# Side-chain replacements in a nanobody designed against a Nudix hydrolase domain

The target was a Nudix hydrolase domain-containing protein from Candidatus Falkowbacteria.

Target sequence: MKENLTKVAFVYLQKDNKVLLLQEGGQLALGLWCVPGGHVDEGESFEQAAIRETVEESGYQVSLEKIIYQSLISNTEYKGGPRDTKEVELVIFKGVIIGGELKIDDQALDLKWFTKEEATKLPLRWGLLKNLILNN

Starting nanobody, numbered sequentially: QVQLVESGGGLVQAGGSLRLSCAASGFTGDIDLLAWYRQAPGKEREWVAAIPVRPDRIKYADSVKGRFTISRDNAKNTVYLQMNSLKPEDTAVYYCYVVDDEDYWGQGTQVTVSA

In silico complex, binder last:
Amino acid sequence: MKENLTKVAFVYLQKDNKVLLLQEGGQLALGLWCVPGGHVDEGESFEQAAIRETVEESGYQVSLEKIIYQSLISNTEYKGGPRDTKEVELVIFKGVIIGGELKIDDQALDLKWFTKEEATKLPLRWGLLKNLILNN
Amino acid sequence: QVQLVESGGGLVQAGGSLRLSCAASGFTGDIDLLAWYRQAPGKEREWVAAIPVRPDRIKYADSVKGRFTISRDNAKNTVYLQMNSLKPEDTAVYYCYVVDDEDYWGQGTQVTVSA
Repeated sequence: MKENLTKVAFVYLQKDNKVLLLQEGGQLALGLWCVPGGHVDEGESFEQAAIRETVEESGYQVSLEKIIYQSLISNTEYKGGPRDTKEVELVIFKGVIIGGELKIDDQALDLKWFTKEEATKLPLRWGLLKNLILNN
Repeated sequence: QVQLVESGGGLVQAGGSLRLSCAASGFTGDIDLLAWYRQAPGKEREWVAAIPVRPDRIKYADSVKGRFTISRDNAKNTVYLQMNSLKPEDTAVYYCYVVDDEDYWGQGTQVTVSA
């Protein structure tokens, strides 16, 4: 297995003109805000990972509407890959809540709905998130 | 201008205690997170304790749980790290870390724990 590329899948959730964000508790992104998501496991599609990680991190079951961001980025920009990761394939889906209830993951520092105005003023994990929030 | 001033480091024998302080000034917005990191010689910097806005979400690295306590005094904009039962492996430069709409680092304070 090549350790230079990591695949990750995230979900942008919007409800009542608010966006769901979590405050990261991990070593490389501590205190920064992001959408739910994480690693794509072996044998898992991006879609499967996005759904699984969103349930784990937010408590919500989701269906996926479309990809709203997809790119290769450096591990430095990603702020969370294994230390030997060189590049990260980042996919962000727009999702729809179909079940579950809001539940914060043990590793996160906070999980909260923000208006778009509030969200764009937060210390966001990735610079791309600001444009994503403004354009959706 | 934002300033972070750490104090309280020093030399202590194993089993001893130290209390670190970080006075934060110059912030115009709400502070979103306060944390302590440390960096031992030849190692990468790692967080050891974090205190976010939600008080039930204070977090500790496994290596310091039960020995270190993070706290804050909002009136003084100061974060503290009480370090008890210190071990030689706690030897490091300790850095204050503050997040509002950006992140900021203190200058560091040396903690040395002798066997």

All structures and binding changes described here were computed predictions, not experimental observations.

## 1. R54S+R57F+Y97E

When the binder underwent R54S+R57F+Y97E, its complex was predicted to form far less readily than that of the starting parent. In the parent's CDR2, R54 formed a salt bridge with target D110, and R57 hydrogen-bonded to the backbone of target D105, D106 and A108. Phenylalanine cannot donate such bonds, a plausible liability, although the mutant could not be placed reliably.

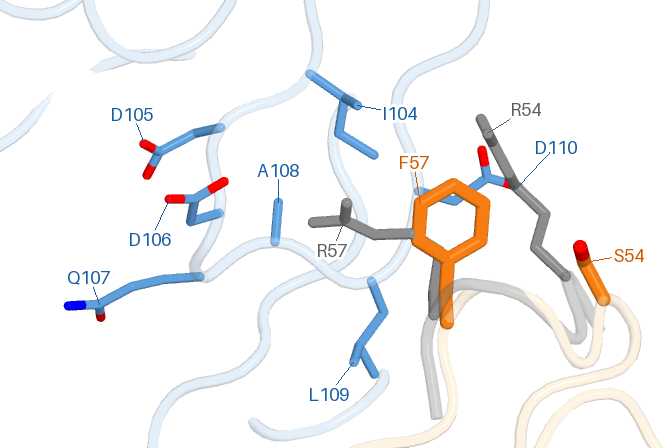
R57F and R54S overlaid on the parent pose near target I104–D110, with old side chains gray, new ones orange and target residues blue. The close-ups each come from a single predicted structure, whose polar contacts are dashed; the text goes by what most predictions agree on, which may be fewer bonds.

## 2. D32Y+R54F+R57N+V99L

In our computational screen, D32Y+R54F+R57N+V99L was predicted to weaken binding greatly. No dependable pose emerged. Both arginines were again removed, along with the D32 side chain, which had hydrogen-bonded to target W33, and V99, which had rested against target P123.

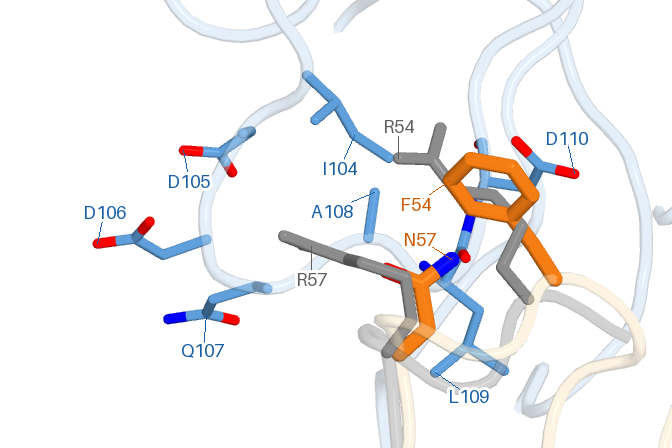
R57N and R54F overlaid on the parent pose near target I104–D110.

## 3. R54Y+R57L+Y97F+D100S

In the presence of R54Y+R57L+Y97F+D100S, modelled binding appeared sharply diminished. The mutant's orientation was uncertain. Binder Y97 and D100 had only grazed the target, so the lost arginine contacts were the likelier cause.

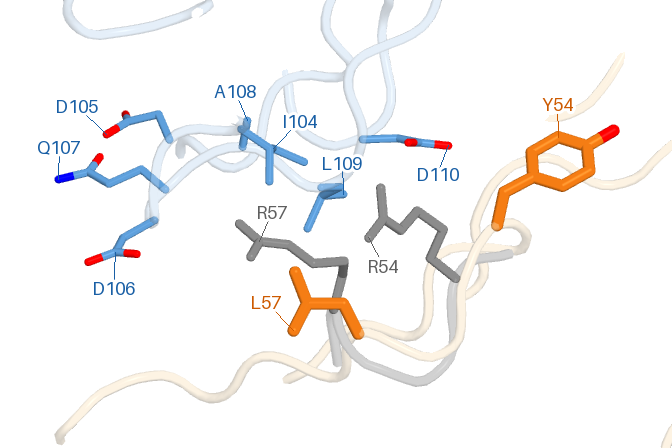
R57L and R54Y overlaid on the parent pose near target I104–D110.

## 4. D100A

With D100A, the complex was predicted to form more readily. Either residue only brushed target P123, but neighbouring CDR3 residues gained packing: Y97 against target L30, V99 against target G31 and D103 against target L32. Removing a charge may have let the loop settle onto this nonpolar patch. This mutant became the parent.

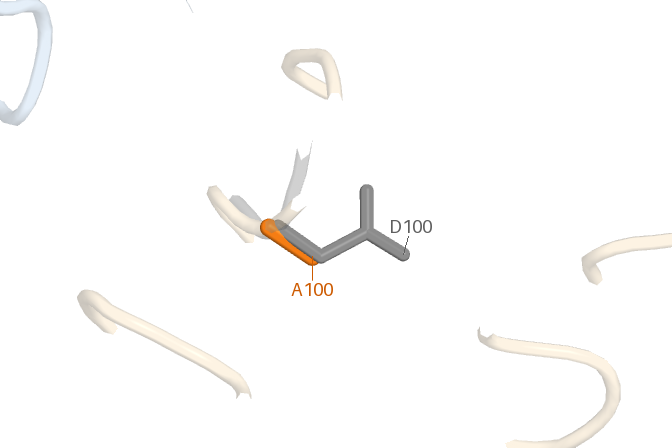
D100A, with no target residue near enough to be drawn.

## 5. D32H+R57K+E102D

Our screen predicted that D32H+R57K+E102D would strengthen binding. In CDR1, H32 kept the hydrogen bond to target W33, packed against target W33 and P123, and bonded through its backbone to target Q23. Binder K57 retained the bond to the target A108 backbone, while D102 remained peripheral. Histidine's added contacts suggested a contribution, which this mutant did not isolate. All three replacements were carried forward.

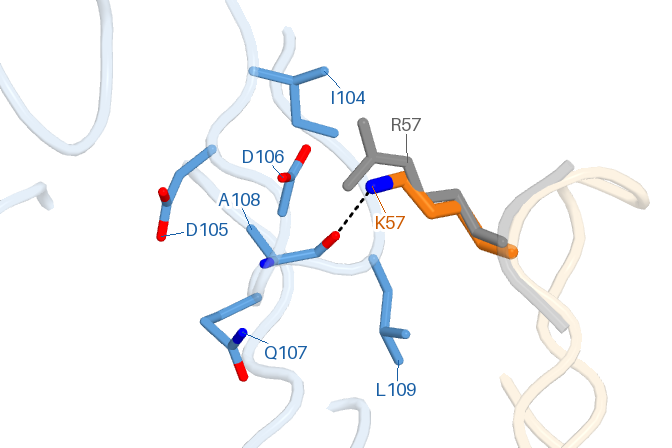
R57K beside target I104–L109.

## 6. P52S+P55S+D56G+D102E

In the presence of P52S+P55S+D56G+D102E, predicted binding appeared enhanced. In CDR2, S52 exchanged proline's packing on target L109 for a hydrogen bond to target Q23. S55, at a previously unengaged position, bonded to the target L109 backbone and lay against target D110. Binder G56 and the restored E102 made no lasting contact. Small polar residues may have suited this surface, although loop flexibility could also have mattered. This mutant became the parent.

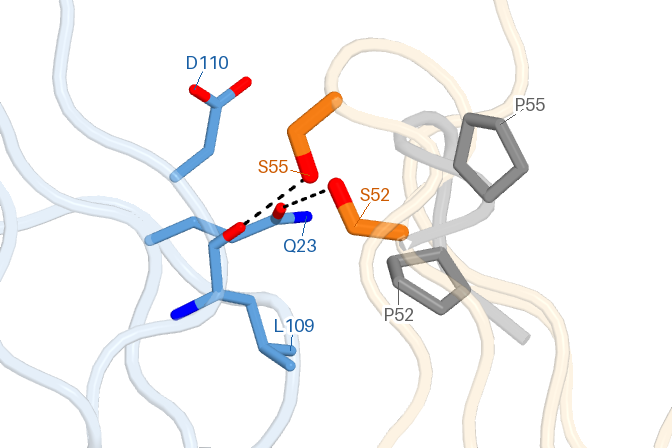
P52S and P55S beside target Q23, L109 and D110.

## 7. H32Y+A35P+S52R+R54K

When the binder underwent H32Y+A35P+S52R+R54K, the complex was expected to form much less readily. Without a reliable pose, the cause remained uncertain. Arginine may have crowded the site where S52 met target Q23, and proline at binder position 35 may have distorted a strand.

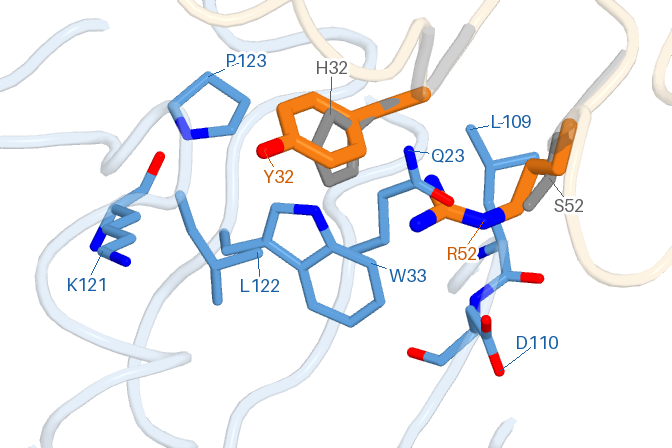
H32Y and S52R overlaid on the parent pose near target Q23, W33, L109 and P123.

## 8. R54D

In our screen, R54D was predicted to weaken binding. Aspartate gave up the salt bridge to target D110, instead contacting target Q23, W33 and K112, and binder H32 lost its bond to W33. Placing a negative charge near D110 may have outweighed the new contacts.

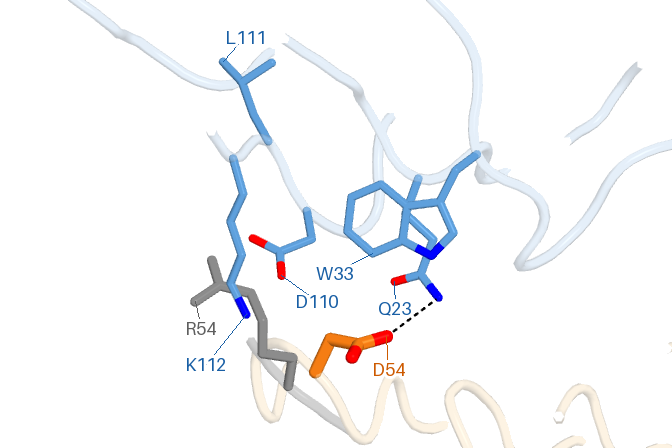
R54D among target Q23, W33 and D110–K112.

## 9. L33Y+S55R+V99P+D101N

With L33Y+S55R+V99P+D101N present, computed binding appeared greatly diminished. Binder Y33 and R55 kept their predecessors' contacts and reached target L109 and I104, respectively. However, P99 traded target G31 for L32, and binder H32 lost its bond to target W33 and its packing on P123. The added bulk or altered CDR3 backbone may have unseated CDR1.

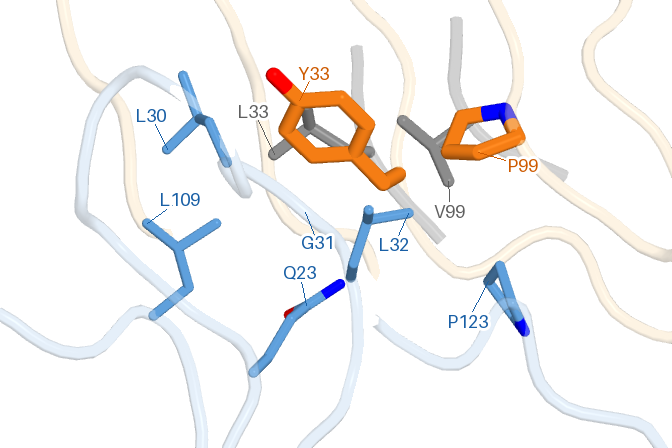
L33Y and V99P near target L30–L32, L109 and P123.

## 10. A35G

After A35G, the complex was predicted to form about as readily as before. Glycine lost only a marginal contact with target L30, while binder Y97 gained contacts with that residue. The methyl group seemed dispensable, and the parent was retained.

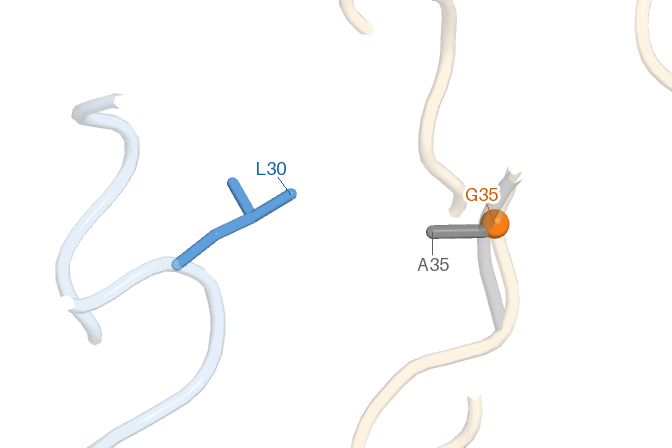
A35G beside target L30.

## 11. S52T+K57F+D101L

Our screen predicted much weaker binding for S52T+K57F+D101L. The mutant had no well-defined placement. In the parent, K57 bonded to the backbone of target D105, D106 and A108, which phenylalanine could not do. Threonine's extra methyl might also have disturbed the bond to target Q23.

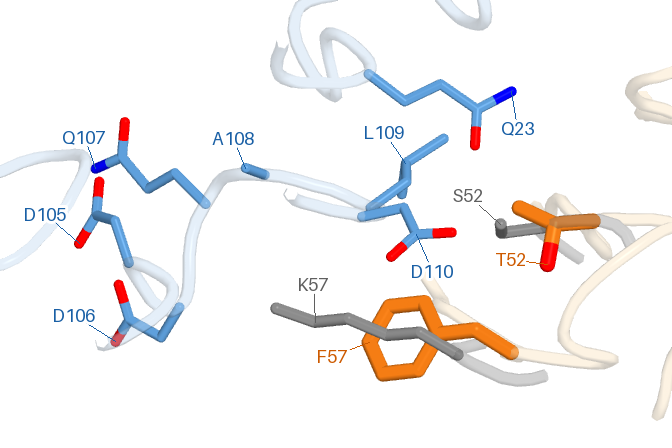
K57F and S52T near target Q23 and D105–D110.

## 12. R54S

In the presence of R54S, modelled binding appeared essentially unaffected. Serine hydrogen-bonded to target D110 and K112 and touched target W33. These contacts, with relief of the repulsion between arginine and K112, may have offset the lost salt bridge. The parent kept R54.

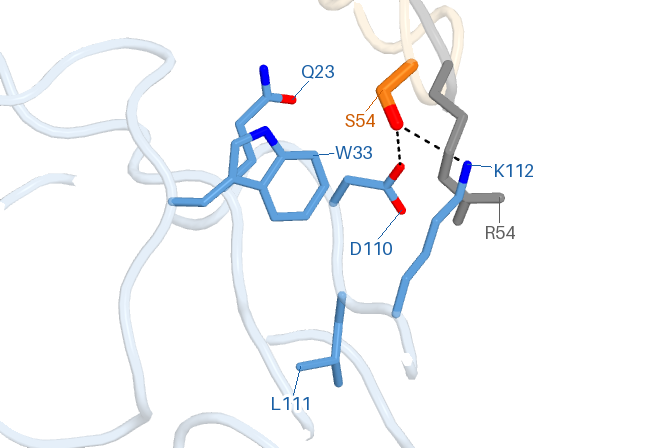
R54S among target Q23, W33 and D110–K112.

## 13. H32N+S52E+V99I+D101E

When the binder underwent H32N+S52E+V99I+D101E, the complex was predicted to form far less readily. No trustworthy pose was obtained. Possible causes included loss of the histidine ring beside target W33, a longer, charged side chain beside target Q23, and extra bulk against target G31 and P123.

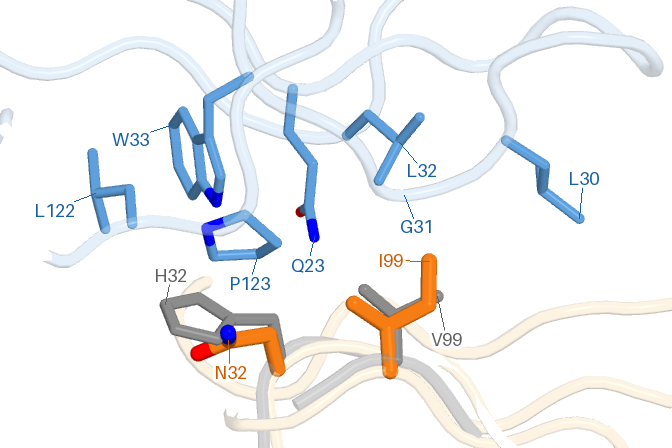
V99I and H32N overlaid on the parent pose near target Q23, L30–W33 and P123.

## 14. H32I+S52Y+S55K+K57I

In our screen, H32I+S52Y+S55K+K57I was predicted to weaken binding severely. The binder shifted, and every replaced position lost its hydrogen bonding to the original partners. I32 and Y52 merely packed against target P123 and L109, respectively, and I57 disengaged. A new salt bridge from K55 to target D110 apparently could not compensate.

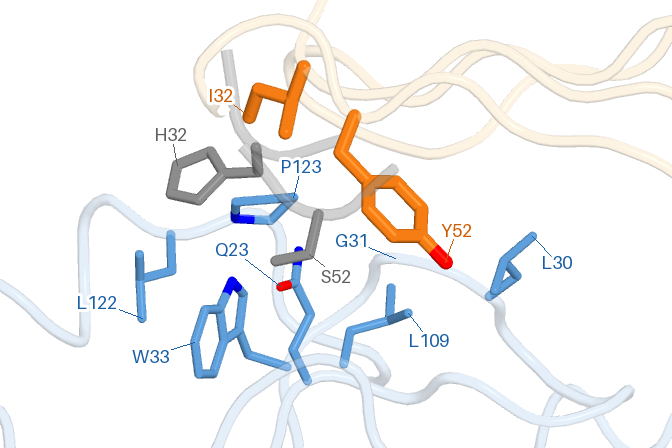
H32I and S52Y near target Q23, W33, L109 and P123.

## 15. H32D

In the presence of H32D, predicted binding appeared diminished. Aspartate still contacted target W33 and P123, but its backbone no longer bonded to target Q23, and binder R54 lost its salt bridge to target D110. This isolated reversion supported a role for histidine, perhaps in aligning CDR1 and CDR2 on the target.

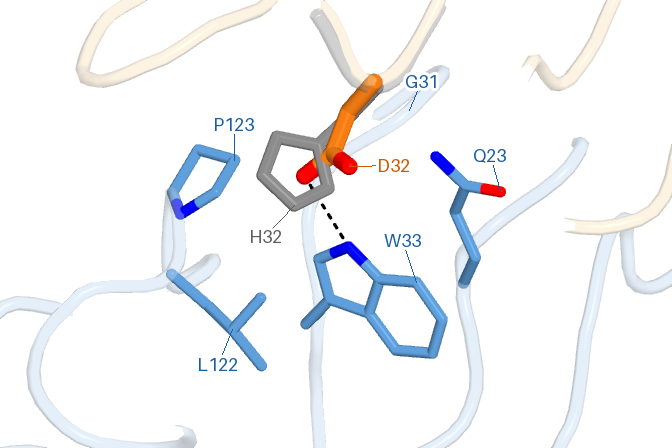
H32D near target Q23, W33 and P123.

## 16. H32D+S55P+K57L

With H32D+S55P+K57L, the complex was expected to form much less readily. Each position kept some packing, but D32 lacked the bonds to target Q23 and W33, and neither P55 nor L57 bonded to the target backbone. Packing alone seemed insufficient along this polar surface.

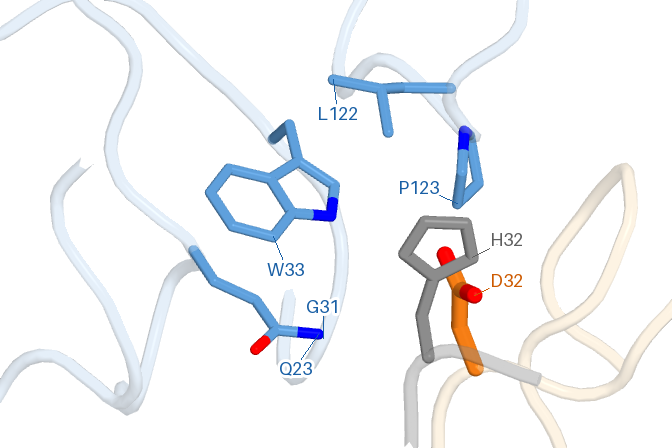
H32D in the combined mutant, near target Q23, W33 and P123.

## 17. H32D+L33Y+S52T+A100L

Our screen predicted a large loss of binding for H32D+L33Y+S52T+A100L. The mutant could not be positioned with confidence. H32D had already been unfavourable alone, and the larger side chains facing target L30, G31 and Q23 may have added strain.

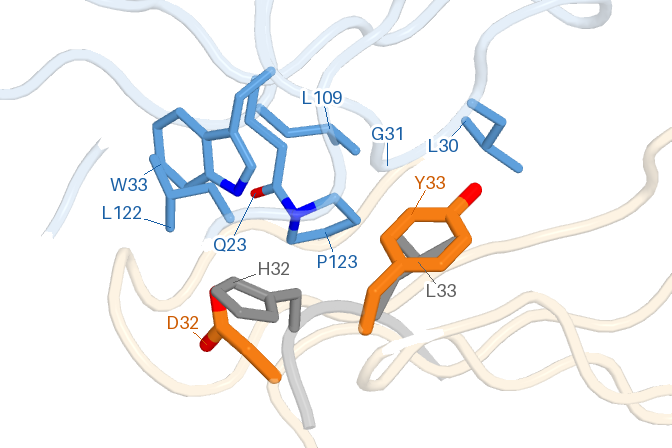
L33Y and H32D overlaid on the parent pose near target Q23, L30, G31 and W33.

## 18. K59Y

In the presence of K59Y, computed binding appeared strongly diminished. Tyrosine preserved this CDR2 position's packing against target L109 but lost lysine's hydrogen bonds to the backbone of target G25 and Q107. Binder K57 also lost its packing on L109. A flexible amine probably bridged the target loops in a way that a rigid ring could not.

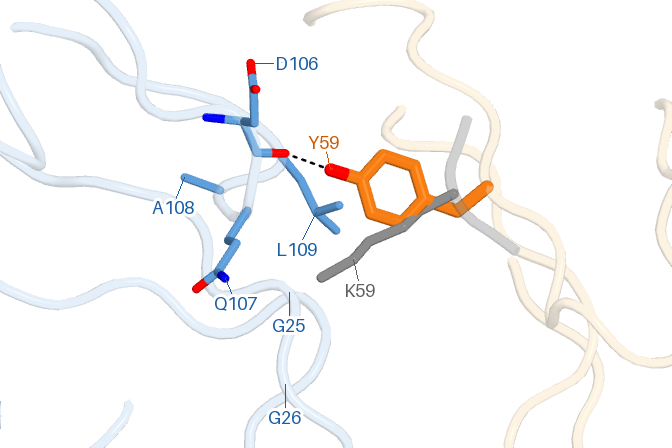
K59Y near target G25, G26 and D106–L109.

## Final design and interface preferences

The best design was mutant 6, predicted to bind far better than the starting nanobody, with a confidently modelled interface. Its net replacements were D32H+P52S+P55S+D56G+R57K+D100A.

Final sequence: QVQLVESGGGLVQAGGSLRLSCAASGFTGDIHLLAWYRQAPGKEREWVAAISVRSGKIKYADSVKGRFTISRDNAKNTVYLQMNSLKPEDTAVYYCYVVADEDYWGQGTQVTVSA

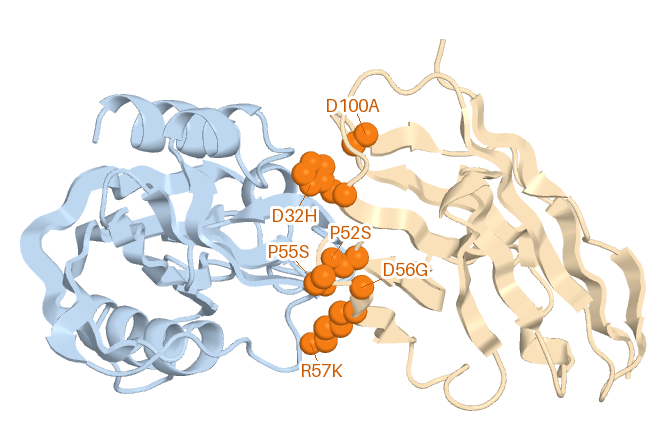
The final complex, with the target pale blue, the binder pale orange and side chains differing from the start as orange spheres.

The predictions favoured a CDR2 that offered hydrogen bonds to the target backbone at G25 and along D105–L109. Lysine at binder position 59 had the clearest support. Position 57 appeared to need lysine or arginine, and positions 52 and 55 did best with serine, although these three were only changed alongside others. Position 54 accepted arginine or serine near target D110.

Elsewhere, the predictions favoured histidine over aspartate at binder position 32, beside target Q23, W33 and P123, and alanine over aspartate at position 100. Binder L33, Y37, W47 and A50 surrounded target L30 with nonpolar surface, while V99 covered target G31 and P123. Framework Y37 and R45 hydrogen-bonded to target Q27.

The models argued against aspartate at binder position 54 and tyrosine at 59. Less directly, they disfavoured added bulk at 33 or 52, replacement of V99, and hydrophobic side chains in place of the donors that engaged the target backbone.